Q: The target is a phosphoglycerate mutase from Cytophagales: MGRYLLLFVLIVTGYLNLDARQSGKEKISRELATVQAGTTTVYVVRHAEKDTRNSNDQDPELTDAGRKRALALKAYLEDVKVDAFFSTPYKRNQQTITPLAQGRPIQFYESHAYTLLRDKILAEYKGKTVVVVGHSNTVLPIIEAFGAKKPISEITDSDYDNIFKLTVSPKGKARVEAHKFGAPMAATSRL

The starting nanobody is: EVQLLESGGGLVQPGGSLRLSCAASGRDFDRYTMGWFRQAPGKGREFVATIMPVEFDTYYGDSVKGRFTISRDNSKNTAYLQMNSLRAEDTAVYYCAAKLSYTPTSLPNGNADYWGQGTQVTVSS

Folding the sequences together gives this model.
């Protein structure tokens, strides 16, 4: 057991030495923080663009733009080891994460059961990285359930390009970073 | 465990407007799909509108699209139905409905967990 831990540390150390000669210090620092700490990382994102052409469709799928954004989510997180995927049972939410999941299981959660979701993640994925797909009115409440301050005041119906990186220390202190991914939202974008 | 109370019904002239309110008692209002149904004398219950708990997505019966607007205020535990351009055919008892559902098809064909007592809307000159 100690040999595997030592080999893992040497591999990580060698990887750090190689990247220290380049401008990859931020990538190395991120990986090292993930390995060293029992820090739990939770990426929270709204589902991608939904198809509203059929006003009677209560469970619309993604548009073409939404499918491209799902691929952009995969690209944004391609260098991140994701240990679990959480979605509500809506088609658009599942479709947003399906390219990234690459056939791995997607766990369902109830859209407004924020504390149950938090408790499950902190109990089962402590020190690991998960991705959660929510809705425009649930993403920020999910972040708050972990104890972080809202990074923005609201996510509007036309906002699809936010991804939030939530980190929770072993002691339970939560922080959130707001980032953008994929194609930017136009100021007068069409839904 | 949830009680629904409709208000705002009454008599109105054709082309007029009314706003119905559905006040919910109890916990967990923000988790419910809320809806409005109506029943005219001698007819079956007809779907009018529904509003989802996620993103407040709205869906309407064909006969009311473009004239009625459903909304909700979770801070007041209340759903609303704004009815514009009213017609004689809109005369009915209007019922509020609620269903706790984790799926998008939560109020199909009147399969709700809770119903209000109804409020009369009469459109007559």
């Amino acid at each position: 057991m100690g040999r595997y831990l030592l080999l893992f540390v040497l591999i990580v150390t060698g990887y750090l030495n190689l990247d220290a000669r380049q401008s990859g210090k931020e990538k190395i620092s991120r990986e090292l923080a993930t390995v060293q700490a029992g820090t739990t990382t939770v990426y929270v994102v709204r589902h991608a663009e939904k198809d509203t052409r059929n006003s009677n469709d209560q469970d619309p799928e993604l548009t073409d733009a939404g499918r491209k954004r799902a691929l952009a989510l995969k690209a944004y997180l391609e260098d991140v080891k994701v240990d679990a995927f959480f979605s509500t049972p809506y088609k658009r939410n599942q479709q947003t994460i399906t390219p990234l999941a690459q056939g791995r299981p997607i766990q369902f959660y109830e859209s407004h059961a924020y504390t149950l979701l938090r408790d499950k993640i902190l109990a089962e994925y402590k020190g690991k990285t998960v991705v959660v797909v929510g809705h425009s009115n649930t993403v920020l409440p999910i972040i708050e359930a972990f104890g972080a301050k809202k990074p923005i005041s609201e996510i509007t119906d036309s906002d699809y390009d936010n991804i939030f990186k939530l980190t929770v220390s072993p002691k339970g202190k939560a922080r959130v970073e707001a980032h953008k991914f994929g194609a930017p939202m136009a100021a007068t974008s069409r839904l | 465990e949830v009680q629904l109370l409709e208000s705002g019904g009454g008599l109105v002239q054709p082309g007029g407007s009314l706003r119905l309110s559905c006040a919910a008692s109890g916990r967990d209002f923000d988790r419910y799909t809320m809806g409005w149904f109506r029943q005219a004398p001698g007819k079956g219950r007809e779907f009018v509108a529904t509003i989802m708990p996620v993103e407040f997505d709205t869906y309407y019966g064909d006969s009311v699209k473009g004239r009625f607007t459903i909304s909700r205020d979770n801070s007041k535990n209340t759903a609303y139905l704004q009815m514009n351009s009213l017609r004689a055919e809109d005369t009915a008892v209007y019922y509020c409905a609620a269903k706790l559902s984790y799926t998008p098809t939560s109020l199909p064909n009147g399969n709700a967990d809770y119903w209000g007592q109804g409020t009369q809307v009469t459109v007559s000159s």

Where do they meet?

A: Mostly at target loops. In the binder's CDR2, Glu55 and Asp57 face a basic pocket lined by target Arg46, His47, Lys50, Arg92 and His135. CDR1 lies against target His112 and Glu110, while CDR3 reaches target Tyr90 and Glu110. Numbering is sequential along each chain, with no antibody scheme. All structures and changes in binding here are predicted, not measured.

Q: Each round mutates the best design so far, the parent sequence. What comes of R31Q, E55I, Y59V and T103A?

A: Predicted binding is greatly reduced, and no reliable pose emerges. Binder Glu55 forms salt bridges with target Arg46, Lys50 and Arg92, which isoleucine cannot make. Glutamine likewise cannot replace binder Arg31's salt bridge to target Glu110. Lost charge pairing is a likely cause, though no single mutation can be blamed.

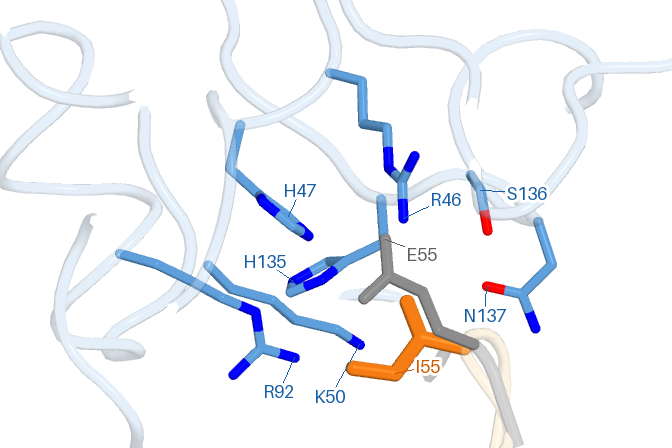
E55I on the parent's pose near target Arg46, Lys50 and Arg92, with the old side chain gray, the new one orange and target residues blue. These views use one predicted model apiece and draw its polar contacts as dashes; a bond that most other predictions lack is treated as absent in the text.

Q: What about P53A and E55D, both in CDR2?

A: The pair ranks better and becomes the parent sequence. The shorter Asp55 gives up the salt bridge to target Lys50, keeps those to Arg46 and Arg92, and adds hydrogen bonds to His135 and Ser136. Binder Ala53 gains a backbone hydrogen bond to target His112, perhaps because removing proline frees the loop. Either mutation could supply the benefit.

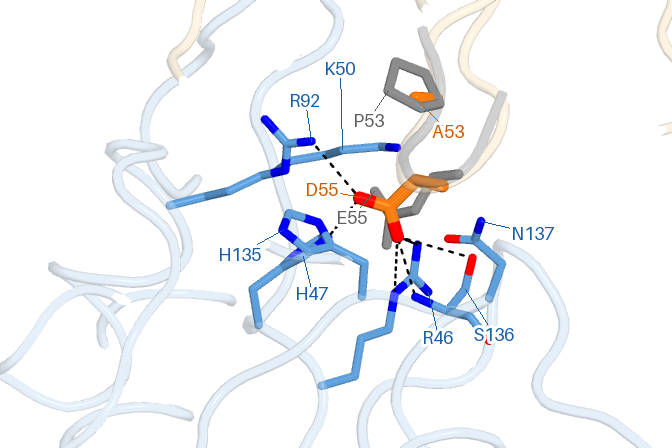
E55D and P53A with target Arg46, Lys50, Arg92, His135 and Ser136.

Q: How do D30E, T103G, S106G and P108S fare?

A: Predicted affinity rises, and all four are carried forward. In CDR3, Gly103 makes a backbone hydrogen bond to target Tyr90, which threonine only grazes; glycine may allow a closer approach. Binder Glu30 holds target His112 as aspartate does, Gly106 stays peripheral, and Ser108 gives up proline's packing against target Gln58.

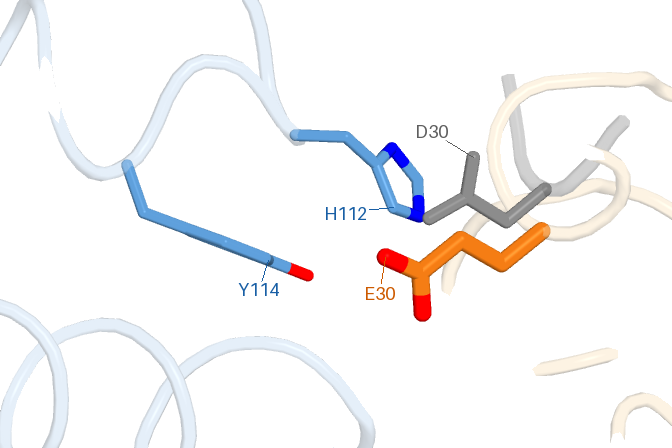
D30E beside target His112 and Tyr114.

Q: And D55N with G106N and L107G?

A: Computed binding goes down sharply, with no dependable placement of the binder. Asparagine is about the size of binder Asp55 but lacks the charge that pairs with target Arg46 and Arg92. Since binder residues 106 and 107 only brush target Gln58 in the parent sequence, the lost charge is the main suspect.

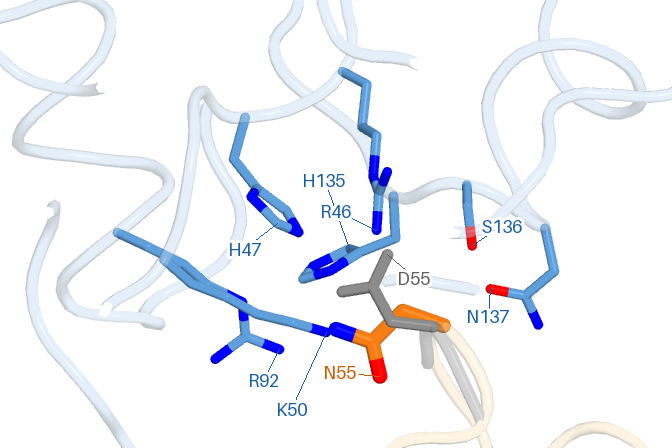
D55N on the parent's pose, among target Arg46, His47 and Arg92.

Q: What happens with Y59R, S101G, G106D and L107I?

A: That variant ranks worse. Binder Arg59 still lies against the target loop around Gln58, but loses tyrosine's hydrogen bond to the backbone of target Asp57. Binder Gly101 loses serine's hydrogen bond to target Tyr90. New hydrogen bonds from binder Asp106 to target Gln58 apparently do not compensate.

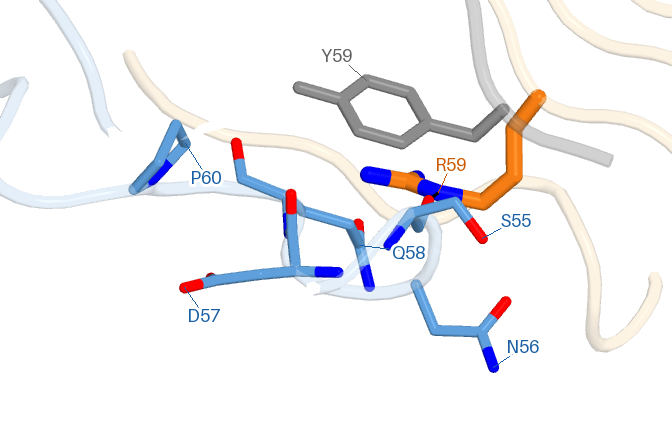
Y59R beside target Asn56, Asp57 and Gln58.

Q: Suppose the mutations are E30D, D55E and F56G?

A: Predicted affinity falls. Two of these restore starting residues: binder Asp30 keeps its contacts with target His112, while Glu55 regains target Lys50 but drops the hydrogen bond to His135. Binder Gly56 removes the ring resting on target Asn137 and may loosen CDR2, though its effect cannot be separated from the reversions.

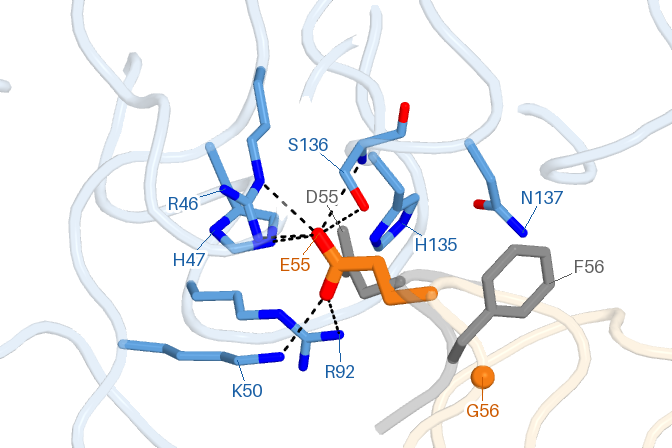
D55E and F56G with target Lys50, His135 and Asn137.

Q: Where do E30N and G103Y lead?

A: Predicted binding is essentially unchanged, so the parent sequence stays. Binder Asn30 keeps the backbone hydrogen bond and packing with target His112, suggesting that charge is dispensable there. Binder Tyr103 loses glycine's hydrogen bond to target Tyr90, but binder Tyr102 gains packing against target Pro89 and Tyr109, which may offset it.

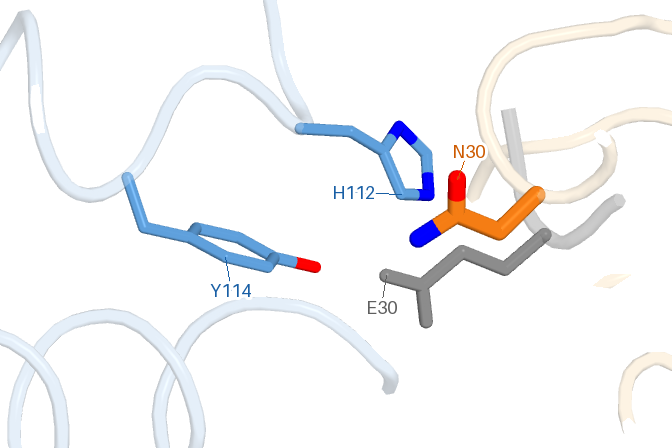
E30N beside target His112 and Tyr114.

Q: What do V54I and S101D do?

A: They rank about the same and are not kept. Binder Ile54 sits against target Tyr90 and His135 just as valine does, so an extra carbon seems tolerated. Binder Asp101 retains the hydrogen bond to target Tyr90 and adds one to Ser111, without evident benefit.

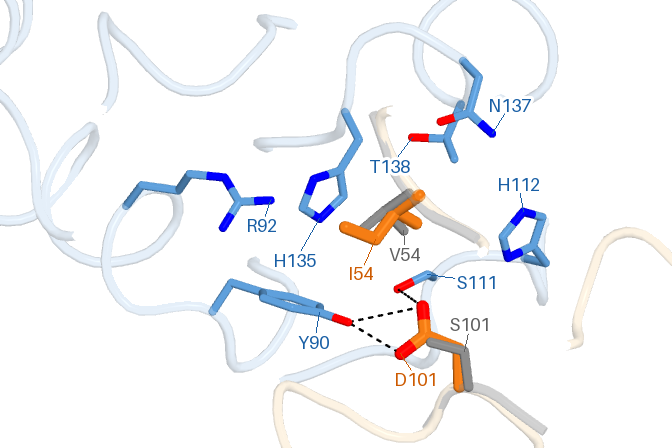
V54I and S101D with target Tyr90, Ser111 and His135.

Q: How about F56S, D57W, Y102K and P104L?

A: The design ranks far worse, and its pose is too uncertain to interpret. In the parent sequence, binder Asp57 pairs with target Lys50 and Arg92, a job that bulky, neutral tryptophan cannot do. The other mutations replace rings that rest on target Asn137, Glu110 and Tyr90, so both charge and fit probably suffer.

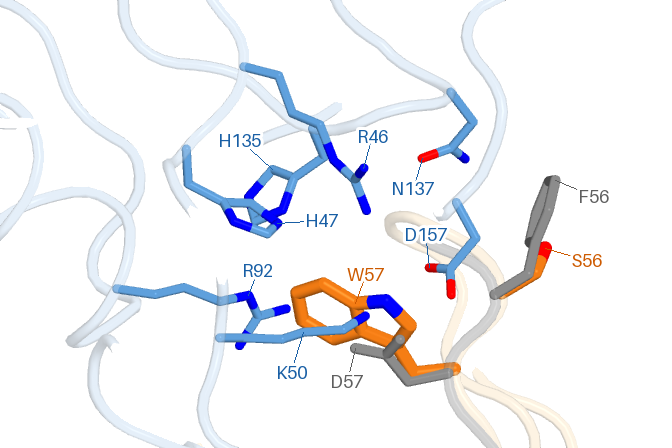
D57W and F56S on the parent's pose, near target Lys50, Arg92 and Asn137.

Q: What follows from E30I and A53R?

A: Computed binding goes down. Binder Arg53 gains a salt bridge to target Glu110, but Ile30 loses the backbone hydrogen bond to target His112. Binder Ser101 and Gly103 also lose their hydrogen bonds to target Tyr90. A new charge pair, it seems, can be outweighed by disruption nearby.

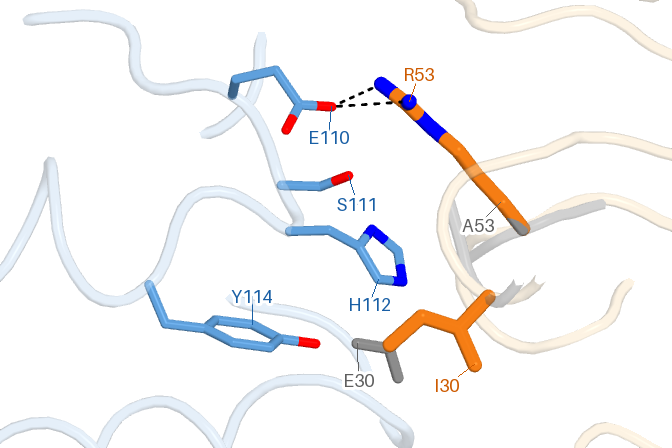
A53R and E30I with target Glu110 and His112.

Q: And V54T, D55R, G103W and G106T together?

A: Predicted affinity falls steeply, leaving no trustworthy model of the complex. Arginine at binder position 55 would put a long, positive side chain where aspartate pairs with target Arg46 and Arg92. Repulsion and crowding are plausible, although the polar Thr54 and bulky Trp103 in the binder may contribute.

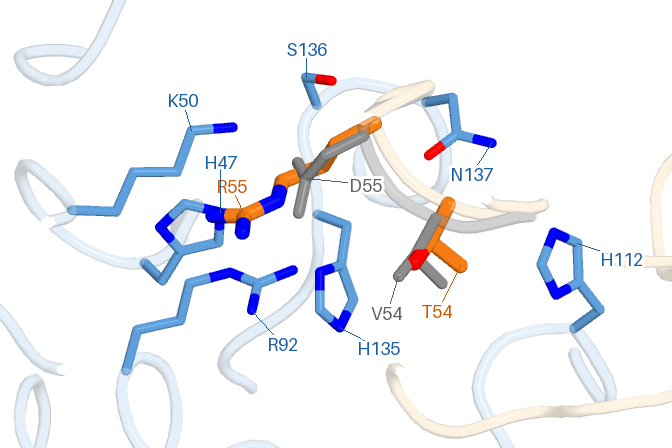
D55R and V54T on the parent's pose, near target Lys50, Arg92 and His135.

Q: What is the result of A53Q, D57Y, Y102H and P104W?

A: Predicted binding is much reduced, and the binder finds no convincing position. Replacing binder Asp57 again removes the acid facing target Lys50 and Arg92. Tryptophan also replaces the compact binder Pro104, which nestles against target Asp59, Pro89 and Tyr90. Either loss could matter.

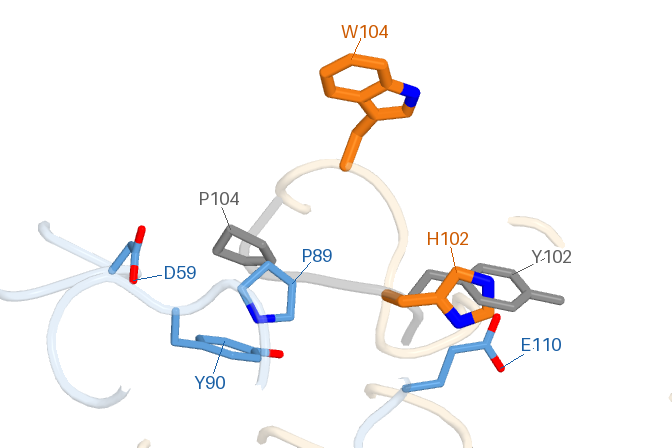
P104W and Y102H on the parent's pose, with target Asp59, Pro89, Tyr90 and Glu110.

Q: What if A53Q and P104W come with E30T and V54L instead?

A: This also ranks far worse, even with both CDR2 acids intact. Binder Thr30 nearly loses touch with target His112, while Gln53 keeps its backbone bonds. Binder Leu54 gains packing against target Ser111 and His112, and binder Trp104 trades contact with target Pro89 for a hydrogen bond to Asp59. Binder Tyr59 and Ser101 lose hydrogen bonds. Larger side chains may displace the loops, but the contacts do not fully explain so large a drop.

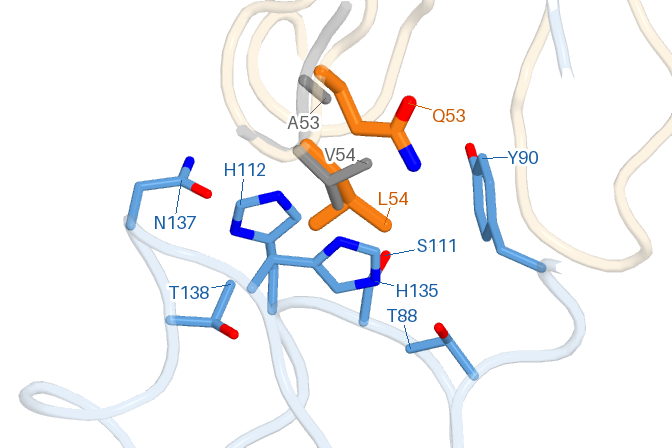
V54L and A53Q with target Tyr90, Ser111, His112 and His135.

Q: How does M52E with D55E compare?

A: Computed binding stays about level, and the parent sequence is retained. Binder residue 52 only skims the target in either form. Binder Glu55 again gains target Lys50 and loses the hydrogen bond to His135. The pocket seems to accept either acid, depending on the accompanying mutations.

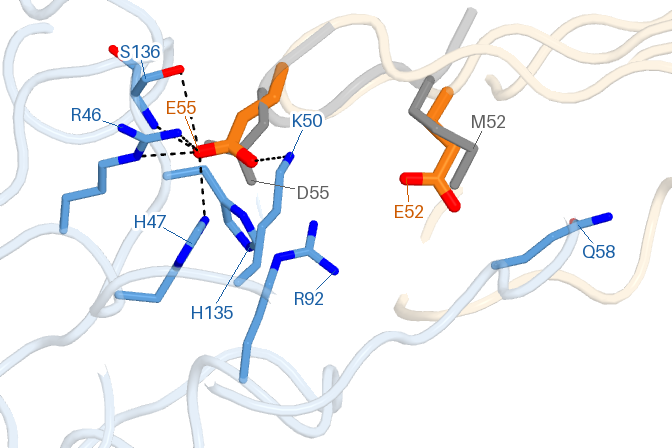
D55E and M52E with target Lys50, Gln58, Arg92 and His135.

Q: What about T33D, L100R and S101A?

A: Predicted binding is improved, and this becomes the parent sequence. In CDR3, Arg100 forms a salt bridge with target Glu110, where leucine has no lasting contact. Binder Ala101 gives up the hydrogen bond to target Tyr90, and residue 33 has no stable contact before or after. The new charge pair is the likeliest explanation, though it is not tested alone.

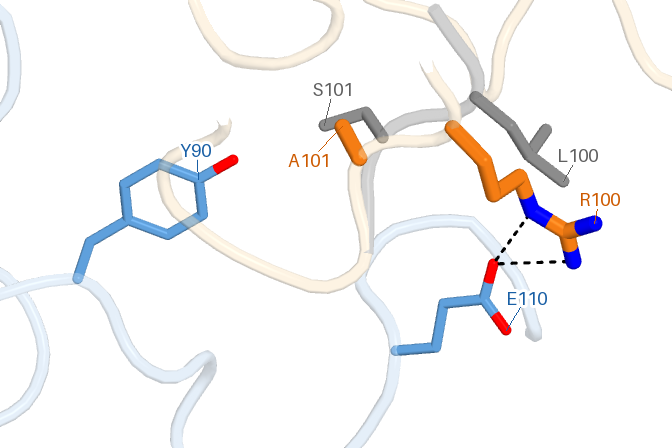
S101A and L100R with target Tyr90 and Glu110.

Q: Which design is best overall?

A: That one, which ranks far better than the start. It carries D30E, T33D, P53A, E55D, L100R, S101A, T103G, S106G and P108S.

Its sequence is: EVQLLESGGGLVQPGGSLRLSCAASGRDFERYDMGWFRQAPGKGREFVATIMAVDFDTYYGDSVKGRFTISRDNSKNTAYLQMNSLRAEDTAVYYCAAKRAYGPTGLSNGNADYWGQGTQVTVSS

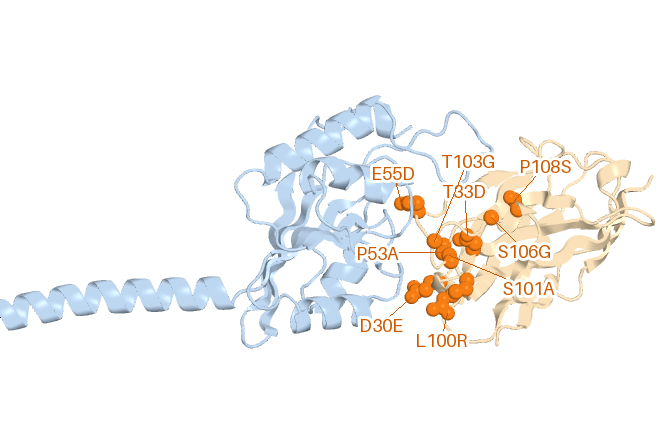
The final complex, with the target pale blue, the binder pale orange and side chains that differ from the start as orange spheres.

Q: So what does this target want from a binder?

A: The predictions favor acids at binder positions 55 and 57, facing target Arg46, Lys50 and Arg92, and arginines at 31 and 100, facing target Glu110. Around these, they favor compact binder residues: Ala53 and Gly103 making backbone hydrogen bonds, and Pro104 and valine or isoleucine at 54 against target Tyr90. The best design also keeps its aromatic rings at 56, 59 and 102, and glutamate, aspartate or asparagine at 30 preserves the backbone bond to target His112.

They argue against neutral or positive residues at binder position 55, aromatics at 57, isoleucine or threonine at 30, and added bulk at 104. Because the mutations come in groups, each of these preferences remains an inference.